Substitutions in a nanobody against an ArsR-type protein

The target was an HTH ArsR-type domain-containing protein from Candidatus Spechtbacteria, possibly just one domain of it. The site spanned strand residues and neighbouring helices and loops, mixing charged and aromatic side chains.

Target sequence: MGMSQQILEKLFDSPTKLRLLKLFLRNPGKKFSLKDIREKTLLKTAQINKELKKLEDIKIIQIRKQRGKRDKLFQLNMGFIFIKELQNLILKSSPTDQDKMTQKLRGLGGIKLAVLSGVFIRHDNEDVRADLLLVGDRVNDKRLAGFMKNLEAEAGTEIDYAVFDNEEFQYRQKMFDRFLRDILEKPHKKLINKIIK

Starting nanobody: QVQLVESGGGLVQPGGSLRLSCVASGFTDSGLRANWFRQAPGKEREFVAGVNGPRGFTYYADSVKGRFTVSRDDAKNTVYLQMNSLKPEDTGVYYCKRYINELGRSLWGQGTQVTVSS

A model of the two together, with the target as the first chain:
Amino acid sequence: MGMSQQILEKLFDSPTKLRLLKLFLRNPGKKFSLKDIREKTLLKTAQINKELKKLEDIKIIQIRKQRGKRDKLFQLNMGFIFIKELQNLILKSSPTDQDKMTQKLRGLGGIKLAVLSGVFIRHDNEDVRADLLLVGDRVNDKRLAGFMKNLEAEAGTEIDYAVFDNEEFQYRQKMFDRFLRDILEKPHKKLINKIIK
Amino acid sequence: QVQLVESGGGLVQPGGSLRLSCVASGFTDSGLRANWFRQAPGKEREFVAGVNGPRGFTYYADSVKGRFTVSRDDAKNTVYLQMNSLKPEDTGVYYCKRYINELGRSLWGQGTQVTVSS
């Protein structure tokens, strides 16, 4: 069982700070402009500036300049004294609030199975085929994409997902499809299960 | 009228290549899910390749992995199947199955024949 995101939110006492930490810790080596951070975290500029300053002050984040540009780039400082411990803490915890995730998935309508794998299961488990497997009929892809954008912002990383209708799922199970087997026979968690006994 | 039309099939020698297309028409919101299936005479229809989600996550049957590539062009409302290193075992009618958001369900195309022979 991984750590609850709720524990980390209370420990850091700033949901904004936690989102920023996740973004940088899950993307070591990447450089982000302020615009990139806004788009990936869905946070307001004022919130970002306030918390980035705090993270810069303790040297978890560092500023990188591009030649000829005024825009700052921000990057995780891999030399931070507790970098490995902080990375392990974030990677051991769930990237999102799974109870809220389940509630929102049910609100989309039509979902009969929702399975977490990949990024939602501890890093050490992983050659993953997808992070999220969904099975359902009449699931609107545009609404689902909107849900996924918010989920990725909370998680600090892209989330690969696949959606099958019930007919396709039953067919693939009958045929022992390798994609499904690699998800369902390796460590995973079912958030919604109305179709597997 | 809503329809899916496959094209690009034909006769090809072993080791050759073909590119199949699946064009959706008669609606504006075809969704983000598409699959290719195939059926040889006397056999059950089998999954070949699929694409899902806004970033186009792809997945393949073991028998075609590394040889076939599925892709999606959202601007043209078209899904492609690039088939390389074709084998006689790839012979069959190839069907496109696409989820149509407007309808809330998937539709099948009419199929396009692929024949791989010496």
């Amino acid at each position: 069982m991984g750590m609850s995101q709720q524990i980390l939110e209370k420990l850091f006492d700033s949901p904004t700070k936690l989102r920023l930490l996740k973004l940088f810790l899950r993307n070591p080596g990447k450089k982000f402009s302020l615009k990139d951070i806004r788009e990936k975290t869905l946070l307001k500029t004022a919130q970002i500036n306030k918390e980035l300053k705090k993270l810069e002050d303790i040297k978890i984040i560092q500023i990188r300049k591009q030649r000829g540009k005024r825009d700052k780039l921000f990057q995780l400082n891999m030399g931070f004294i507790f970098i490995k411990e902080l990375q392990n803490l974030i990677l051991k915890s769930s990237p999102t609030d799974q109870d809220k995730m389940t509630q929102k998935l049910r609100g989309l309508g039509g979902i009969k199975l929702a399975v977490l794998s990949g990024v939602f299961i501890r890093h050490d488990n992983e050659d993953v085929r997808a992070d999220l497997l969904l099975v359902g009929d009449r699931v609107n892809d545009k609404r689902l994409a909107g849900f996924m954008k918010n989920l990725e912002a909370e998680a600090g990383t892209e989330i690969d997902y696949a959606v099958f209708d019930n007919e396709e799922f039953q067919y693939r199970q009958k045929m022992f499809d390798r994609f499904l087997r690699d998800i369902l026979e390796k460590p995973h968690k079912k958030l919604i299960n109305k179709i597997i006994k | 009228q809503v329809q899916l039309v496959e094209s690009g099939g034909g006769l090809v020698q072993p080791g050759g290549s073909l590119r199949l297309s699946c064009v959706a028409s008669g609606f504006t919101d075809s969704g983000l899910r598409a699959n290719w299936f195939r059926q040889a005479p006397g056999k059950e229809r089998e999954f070949v390749a699929g694409v899902n989600g806004p970033r186009g996550f792809t997945y393949y049957a073991d028998s075609v992995k590394g040889r076939f590539t599925v892709s999606r062009d959202d601007a043209k409302n078209t899904v492609y199947l690039q088939m390389n290193s074709l084998k006689p075992e790839d012979t069959g009618v190839y069907y496109c199955k696409r989820y149509i958001n407007e309808l809330g369900r998937s539709l099948w195309g009419q199929g396009t024949q692929v024949t791989v022979s010496s």

Every structure and binding effect here came from computer prediction, and none was measured. Numbering is sequential along each chain, not by an antibody scheme: residues up to 118 are the nanobody's, and all higher numbers are the target's. Each mutant was made from and compared with the parent, the best design up to that point.

1. Asn52→Gly/Pro54→Leu/Arg55→Tyr, all in CDR2, made the modelled interaction much weaker. In the parent, Asn52 hydrogen-bonded to the target's Val163 backbone, Pro54 rested on Tyr161, and Arg55 formed salt bridges with Glu152, Glu158 and Asp160. The mutant could not be placed reliably. Removing a positive charge from that acidic cluster was one plausible cause.

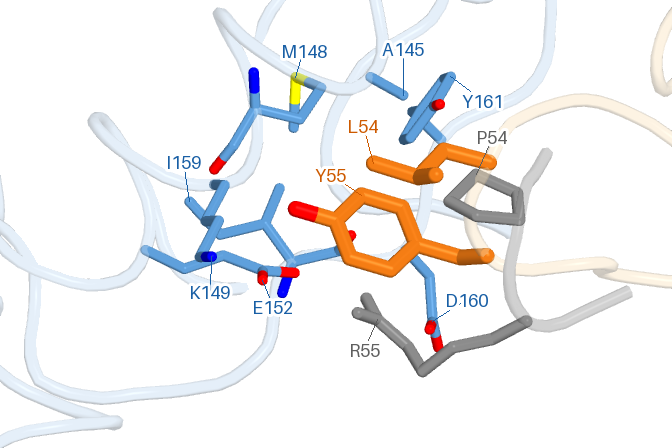
Arg55→Tyr and Pro54→Leu laid onto the parent's pose near Glu152, Asp160 and Tyr161, with old side chains gray, new ones orange and target residues blue. Dashes in these pictures mark polar contacts in a single prediction; only those that persist from model to model count as bonds in the text.

2. With Lys97→Arg in CDR3, the modelled interaction got stronger. Lysine had paired with the target's Asp165 and Glu167; arginine also reached Glu168, probably through its broader charged tip. Contacts shifted elsewhere too, including a new Ser30 hydrogen bond to Asp141. This mutant became the parent.

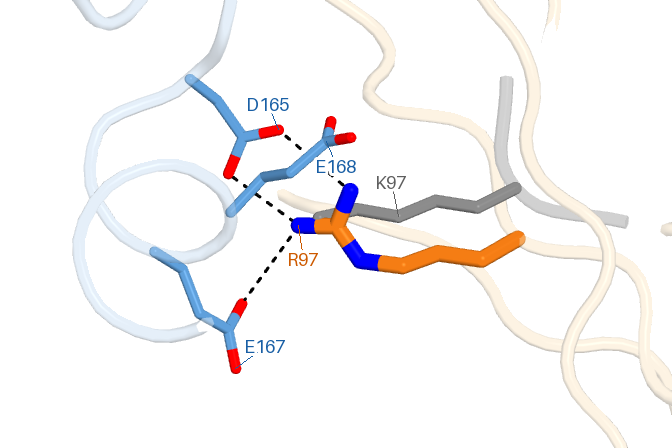
Lys97→Arg with the target's Asp165, Glu167 and Glu168.

3. Arg55→Lys/Phe57→Tyr weakened the modelled interaction. Lys55 kept the salt bridges to Glu152 and Asp160 but lost Glu158 and a hydrogen bond to the Ile159 backbone. Tyr57, also in CDR2, still lay against Arg129 and Phe179 but left Ala130 and Asp160. Both conservative substitutions shed contacts, so either could have been responsible.

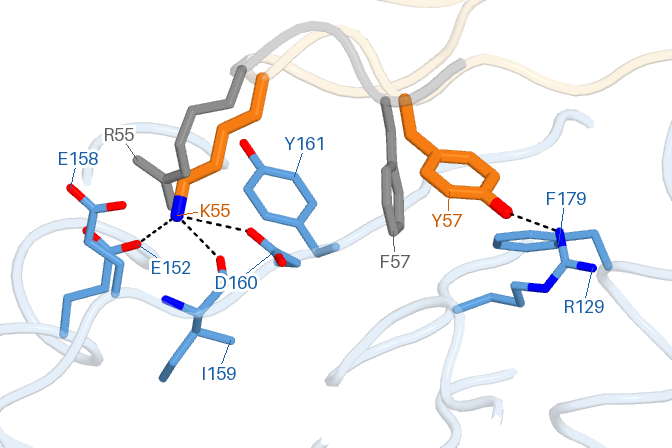
Arg55→Lys and Phe57→Tyr with the target's Arg129, Glu152, Glu158, Asp160 and Phe179.

4. The modelled interaction was weaker for Leu32→Tyr/Gly53→Met. In CDR1, Leu32 had packed against Asp141, which tyrosine only grazed. In CDR2, methionine added packing along Asp160, Tyr161 and Ala162, where glycine had made little contact. That gain brought no net benefit, perhaps because the loop needed glycine's flexibility.

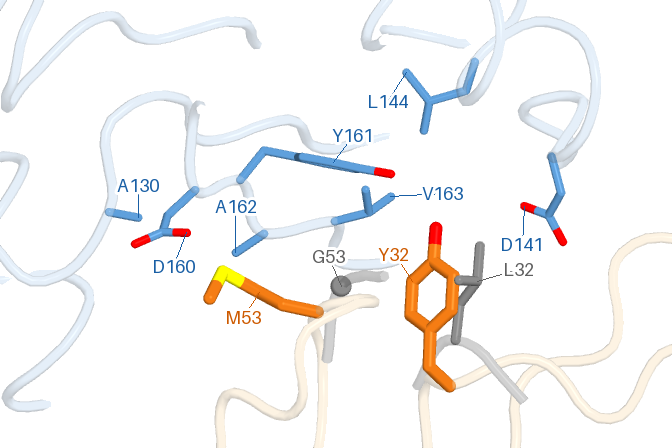
Gly53→Met and Leu32→Tyr with the target's Asp141, Asp160, Tyr161 and Ala162.

5. Arg33→Asn/Phe57→Glu left the modelled interaction far weaker, with no dependable pose. Arg33 in CDR1 had formed a salt bridge with Asp141 and lain against Val163. The pair removed that charge and put a carboxylate where a ring had touched Asp160 and Phe179, both likely poor matches for this surface.

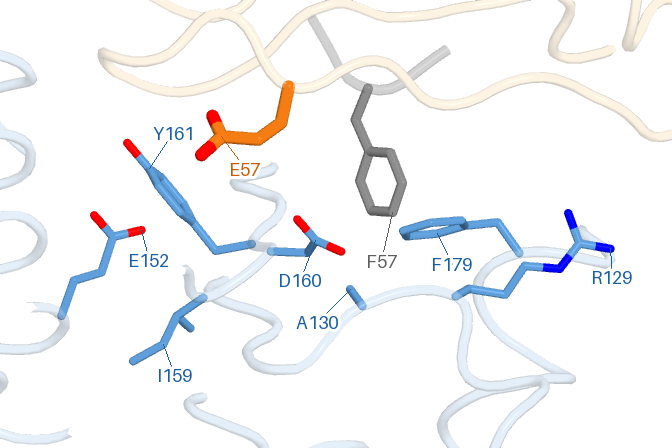
Phe57→Glu with the target's Arg129, Ala130, Asp160 and Phe179.

6. Phe57→Tyr/Arg97→His gave a weaker modelled interaction. Tyr57 retained only Phe179 among phenylalanine's partners. Histidine, shorter and mostly uncharged, made no lasting contact in place of arginine's salt bridges. Tyr57 had now appeared in two weaker mutants, though never alone.

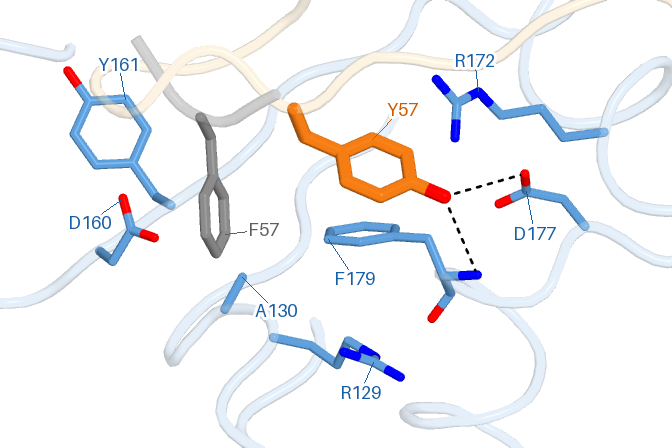
Phe57→Tyr with the target's Arg129, Ala130, Asp160 and Phe179.

7. After Pro54→Met/Asn101→Met, the modelled interaction got weaker. Met54 packed against Ala145 and bonded to Tyr161 through its backbone. In CDR3, Asn101 had hydrogen-bonded to Asp141 and the backbone of Arg138 and Val139, whereas methionine merely rested on Asn140, Asp141 and Lys142. Trading hydrogen bonds for packing on this polar stretch may have been costly.

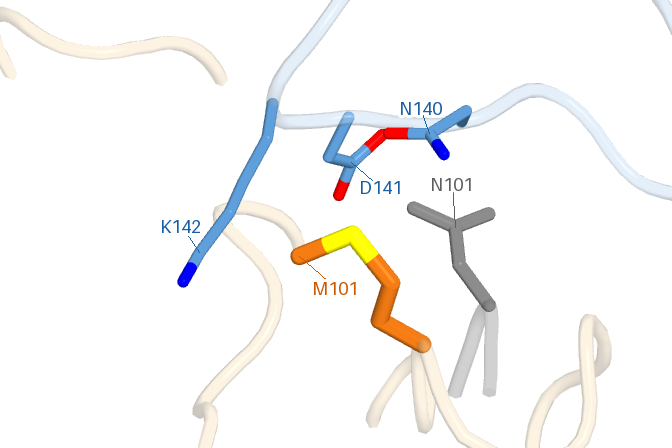
Asn101→Met with the target's Asn140, Asp141 and Lys142, the parent laid onto the new pose.

8. Arg55→Phe/Phe57→Met sharply weakened the modelled interaction. Phe55 leaned on Tyr161 and had none of arginine's salt bridges. Met57 touched Asp160, Tyr161 and Phe179 but lost Arg129 and Ala130. Hydrophobic contact apparently could not replace charge pairing with the acidic cluster.

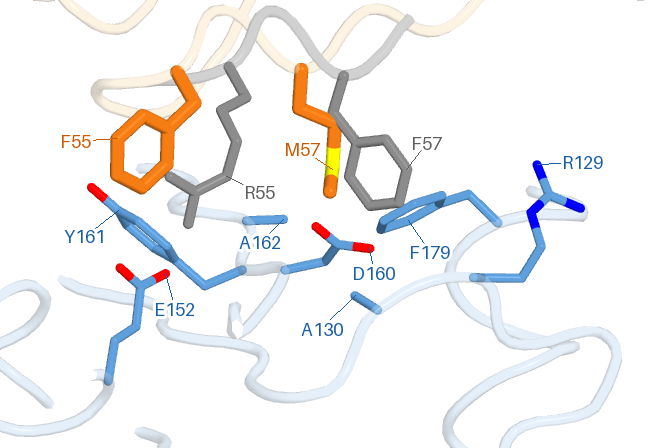
Phe57→Met and Arg55→Phe with the target's Glu152, Asp160, Tyr161 and Phe179.

9. A much weaker modelled interaction followed Asn52→Tyr/Arg97→Gly/Gly104→Ser. No trustworthy pose emerged. A bulky ring replaced the asparagine that had fitted against Ala162 and Val163, and glycine removed the salt bridges at 97. Gly104 in CDR3 had only brushed Arg138. The three effects could not be separated.

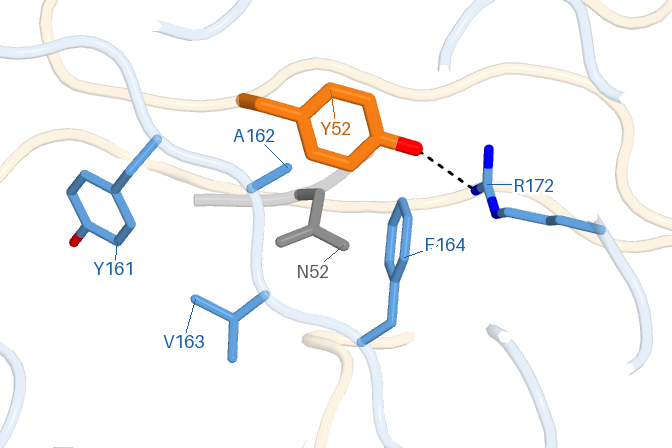
Asn52→Tyr with the target's Tyr161, Ala162, Val163 and Phe164.

10. Tyr99→His/Asn101→Lys also made the modelled interaction far weaker, and the mutant's placement was uncertain. Tyr99 in CDR3 had packed against Asp137 and Asp165 and hydrogen-bonded to the Arg138 backbone, alongside Asn101. This target loop seemed to need well-placed hydrogen bonds more than extra positive charge.

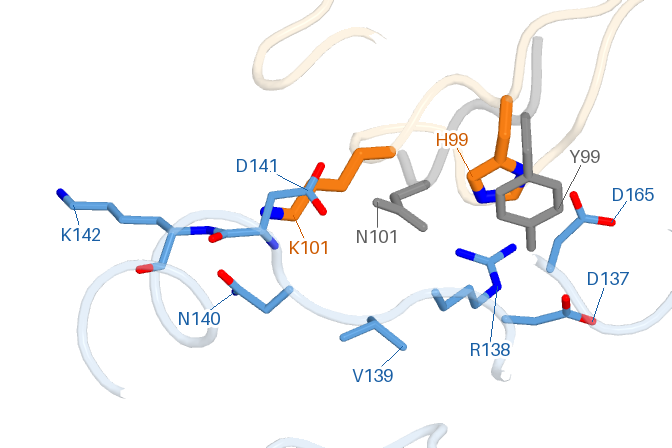
Asn101→Lys and Tyr99→His laid onto the parent's pose near the target's Asp137, Arg138, Asp141 and Asp165.

11. Leu32→Phe/Pro54→Asn/Phe57→Leu strengthened the modelled interaction. Asn54 kept proline's packing on Tyr161 and added hydrogen bonds, which proline cannot donate, to Glu152 and the backbone of Ile159 and Tyr161. Leu57 held only Ala130 and Asp160, and Phe32 had no stable partner. The contacts pointed toward Asn54, but it was never tested alone. All three substitutions passed into the new parent.

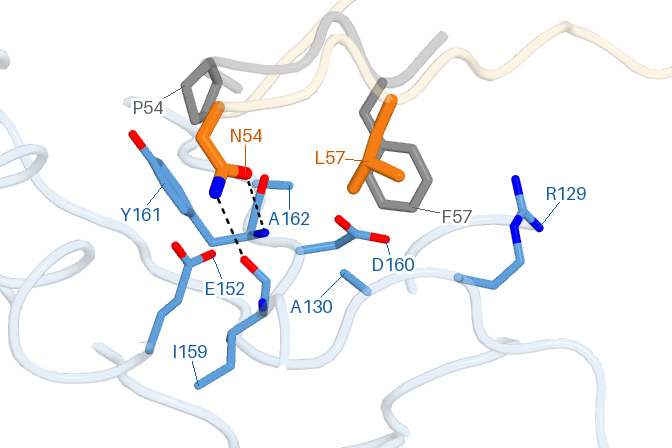
Phe57→Leu and Pro54→Asn with the target's Ala130, Glu152, Ile159, Asp160 and Tyr161.

12. Tyr99→Asp alone made the modelled interaction much weaker. Aspartate kept none of tyrosine's contacts and the nanobody shifted, losing the Asn35 hydrogen bond to Glu168 and contacts from framework Phe37 and Phe47 to Tyr171. Loss of the ring and repulsion from nearby target aspartates probably both mattered.

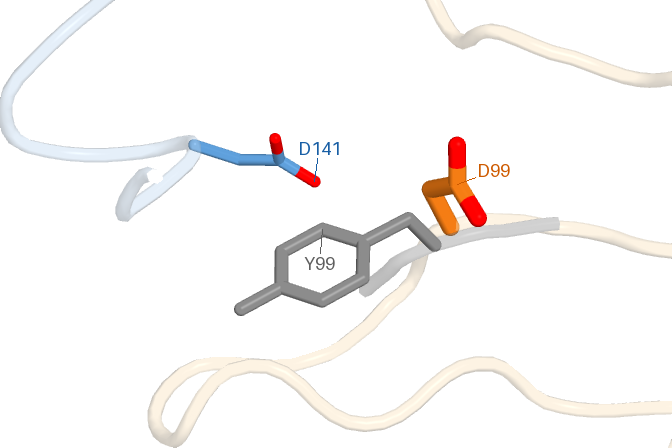
Tyr99→Asp with the target's Asp141, the parent laid onto the new pose.

13. With Arg97→Lys/Gly104→Ser, the modelled interaction grew stronger, and this mutant took over as parent. The restored lysine scarcely reached Glu167, giving up arginine's salt bridges, and Asn54 lost hydrogen bonds. Meanwhile Ser104 packed against Arg138, Phe32 engaged Asp141, and Asp29 in CDR1 paired with Lys142. These gains may have outweighed the losses; either way, arginine's earlier advantage seemed to depend on context.

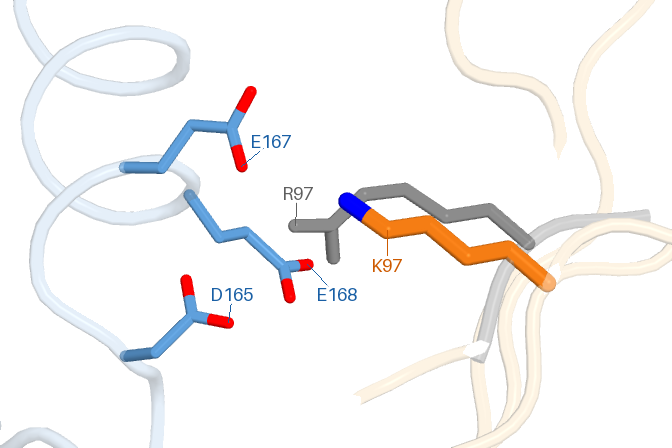
Arg97→Lys with the target's Asp165, Glu167 and Glu168.

14. Gly31→Arg/Thr58→Glu/Tyr59→Val produced a far weaker modelled interaction. Position 31 stayed marginal beside Asp141, and 58 lost its faint contact with Arg129. The clearest change was at CDR2 position 59, where tyrosine had covered Phe164, Arg172 and Phe179 but valine reached only Phe179. Valine was probably too small, though CDR1 lost contacts as well.

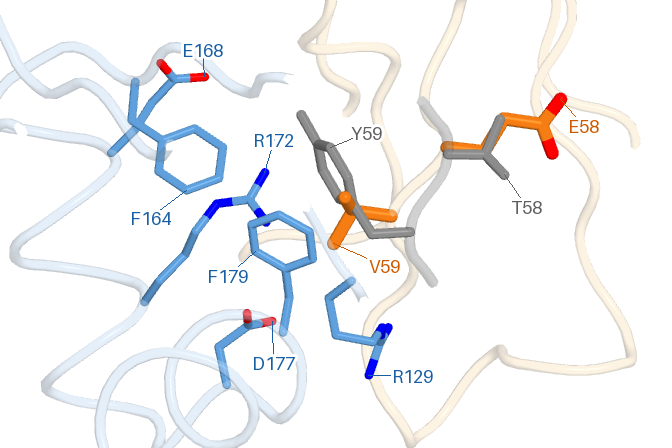
Tyr59→Val and Thr58→Glu with the target's Arg129, Phe164, Arg172 and Phe179.

15. The modelled interaction weakened with Phe32→Val/Asn35→Gln. Gln35, at the end of CDR1, preserved the hydrogen bond to Glu168 and added packing there. Val32 kept Asp141 but no longer reached Lys142, and the Asp29 salt bridge to Lys142 disappeared. A smaller residue at 32 may have supported the loop less well.

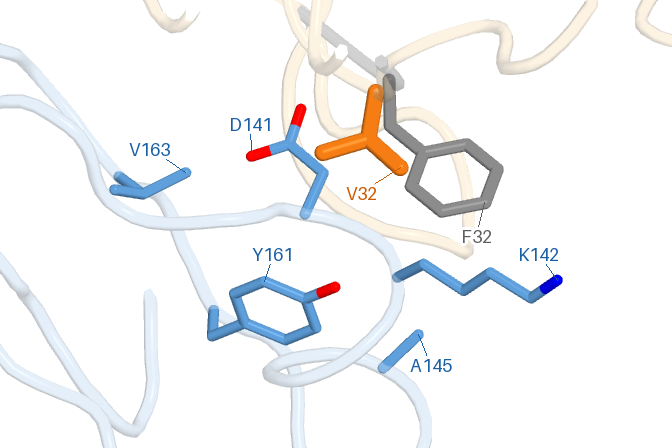
Phe32→Val with the target's Asp141, Lys142 and Ala145.

16. Leu57→Ile left the modelled interaction essentially unchanged. In this parent, leucine lay against Arg129, Ala130 and Phe179; isoleucine kept Phe179 and exchanged the others for Asp160, Tyr161 and Ala162. The patch appeared to accept either aliphatic shape, and the parent kept leucine.

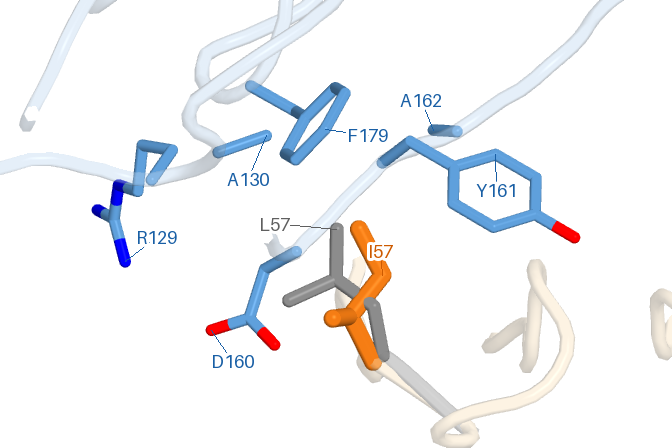
Leu57→Ile with the target's Arg129, Ala130, Asp160, Tyr161, Ala162 and Phe179.

17. Ser30→Arg/Arg33→Phe/Arg55→His made the modelled interaction much weaker. Arg30, like serine, stayed peripheral. Phe33 gave up the Asp141 salt bridge for packing on Phe164, Asp165 and Glu168. His55 touched Glu158 and hydrogen-bonded to Asp160 but formed no salt bridges. Losing both charged anchors was the likeliest explanation.

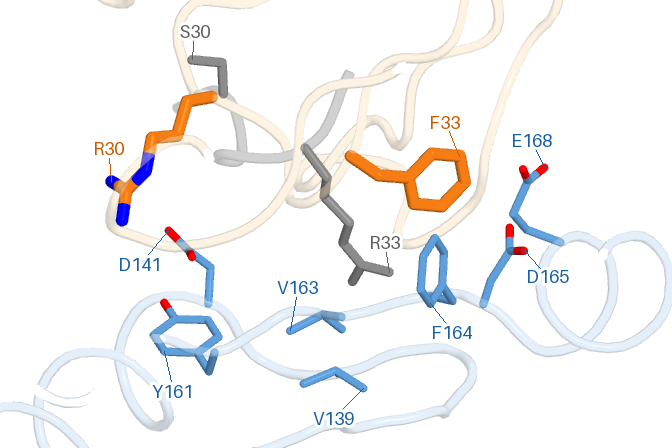
Arg33→Phe and Ser30→Arg with the target's Asp141, Phe164, Asp165 and Glu168.

The best design overall was mutant 13, which differed from the start by Leu32→Phe/Pro54→Asn/Phe57→Leu/Gly104→Ser, with position 97 back to lysine. Its modelled interaction was far stronger than the starting nanobody's, and its interface was predicted with confidence.

Final nanobody: QVQLVESGGGLVQPGGSLRLSCVASGFTDSGFRANWFRQAPGKEREFVAGVNGNRGLTYYADSVKGRFTVSRDDAKNTVYLQMNSLKPEDTGVYYCKRYINELSRSLWGQGTQVTVSS

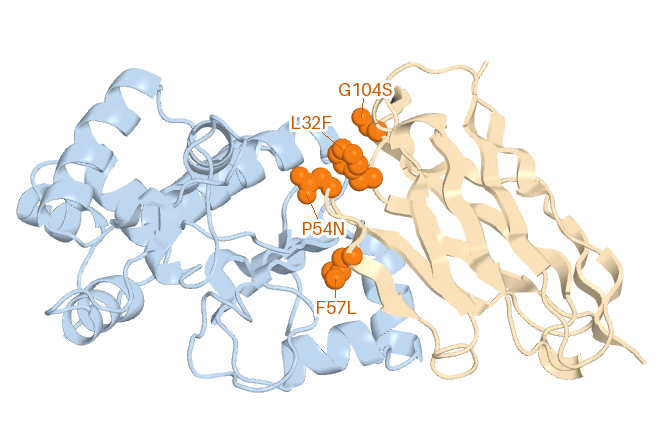
The whole final complex, target pale blue and nanobody pale orange, with side chains that differ from the start as orange spheres.

For this target, the predictions favored arginine at nanobody position 55, facing Glu152, Glu158 and Asp160, and at 33, facing Asp141. They favored aromatic packing from Tyr59 on Phe164, Arg172 and Phe179, and from the unvaried Phe37 and Phe47 on Tyr171. Hydrogen bonding came from Asn52 and Asn54 along the strand, and from Tyr99 and Asn101 around Val139 to Asp141. Leucine or isoleucine suited 57, while Phe32 and Ser104 added packing on Asp141, Lys142 and Arg138. Position 97 was best with lysine or arginine, depending on context.

The predictions disfavored replacing either anchoring arginine, shrinking Tyr59, replacing Asn52 or Asn101, and putting an acid at 57 or 99. Only the warning about 99 rested on a single substitution; the rest were inferred from combined ones.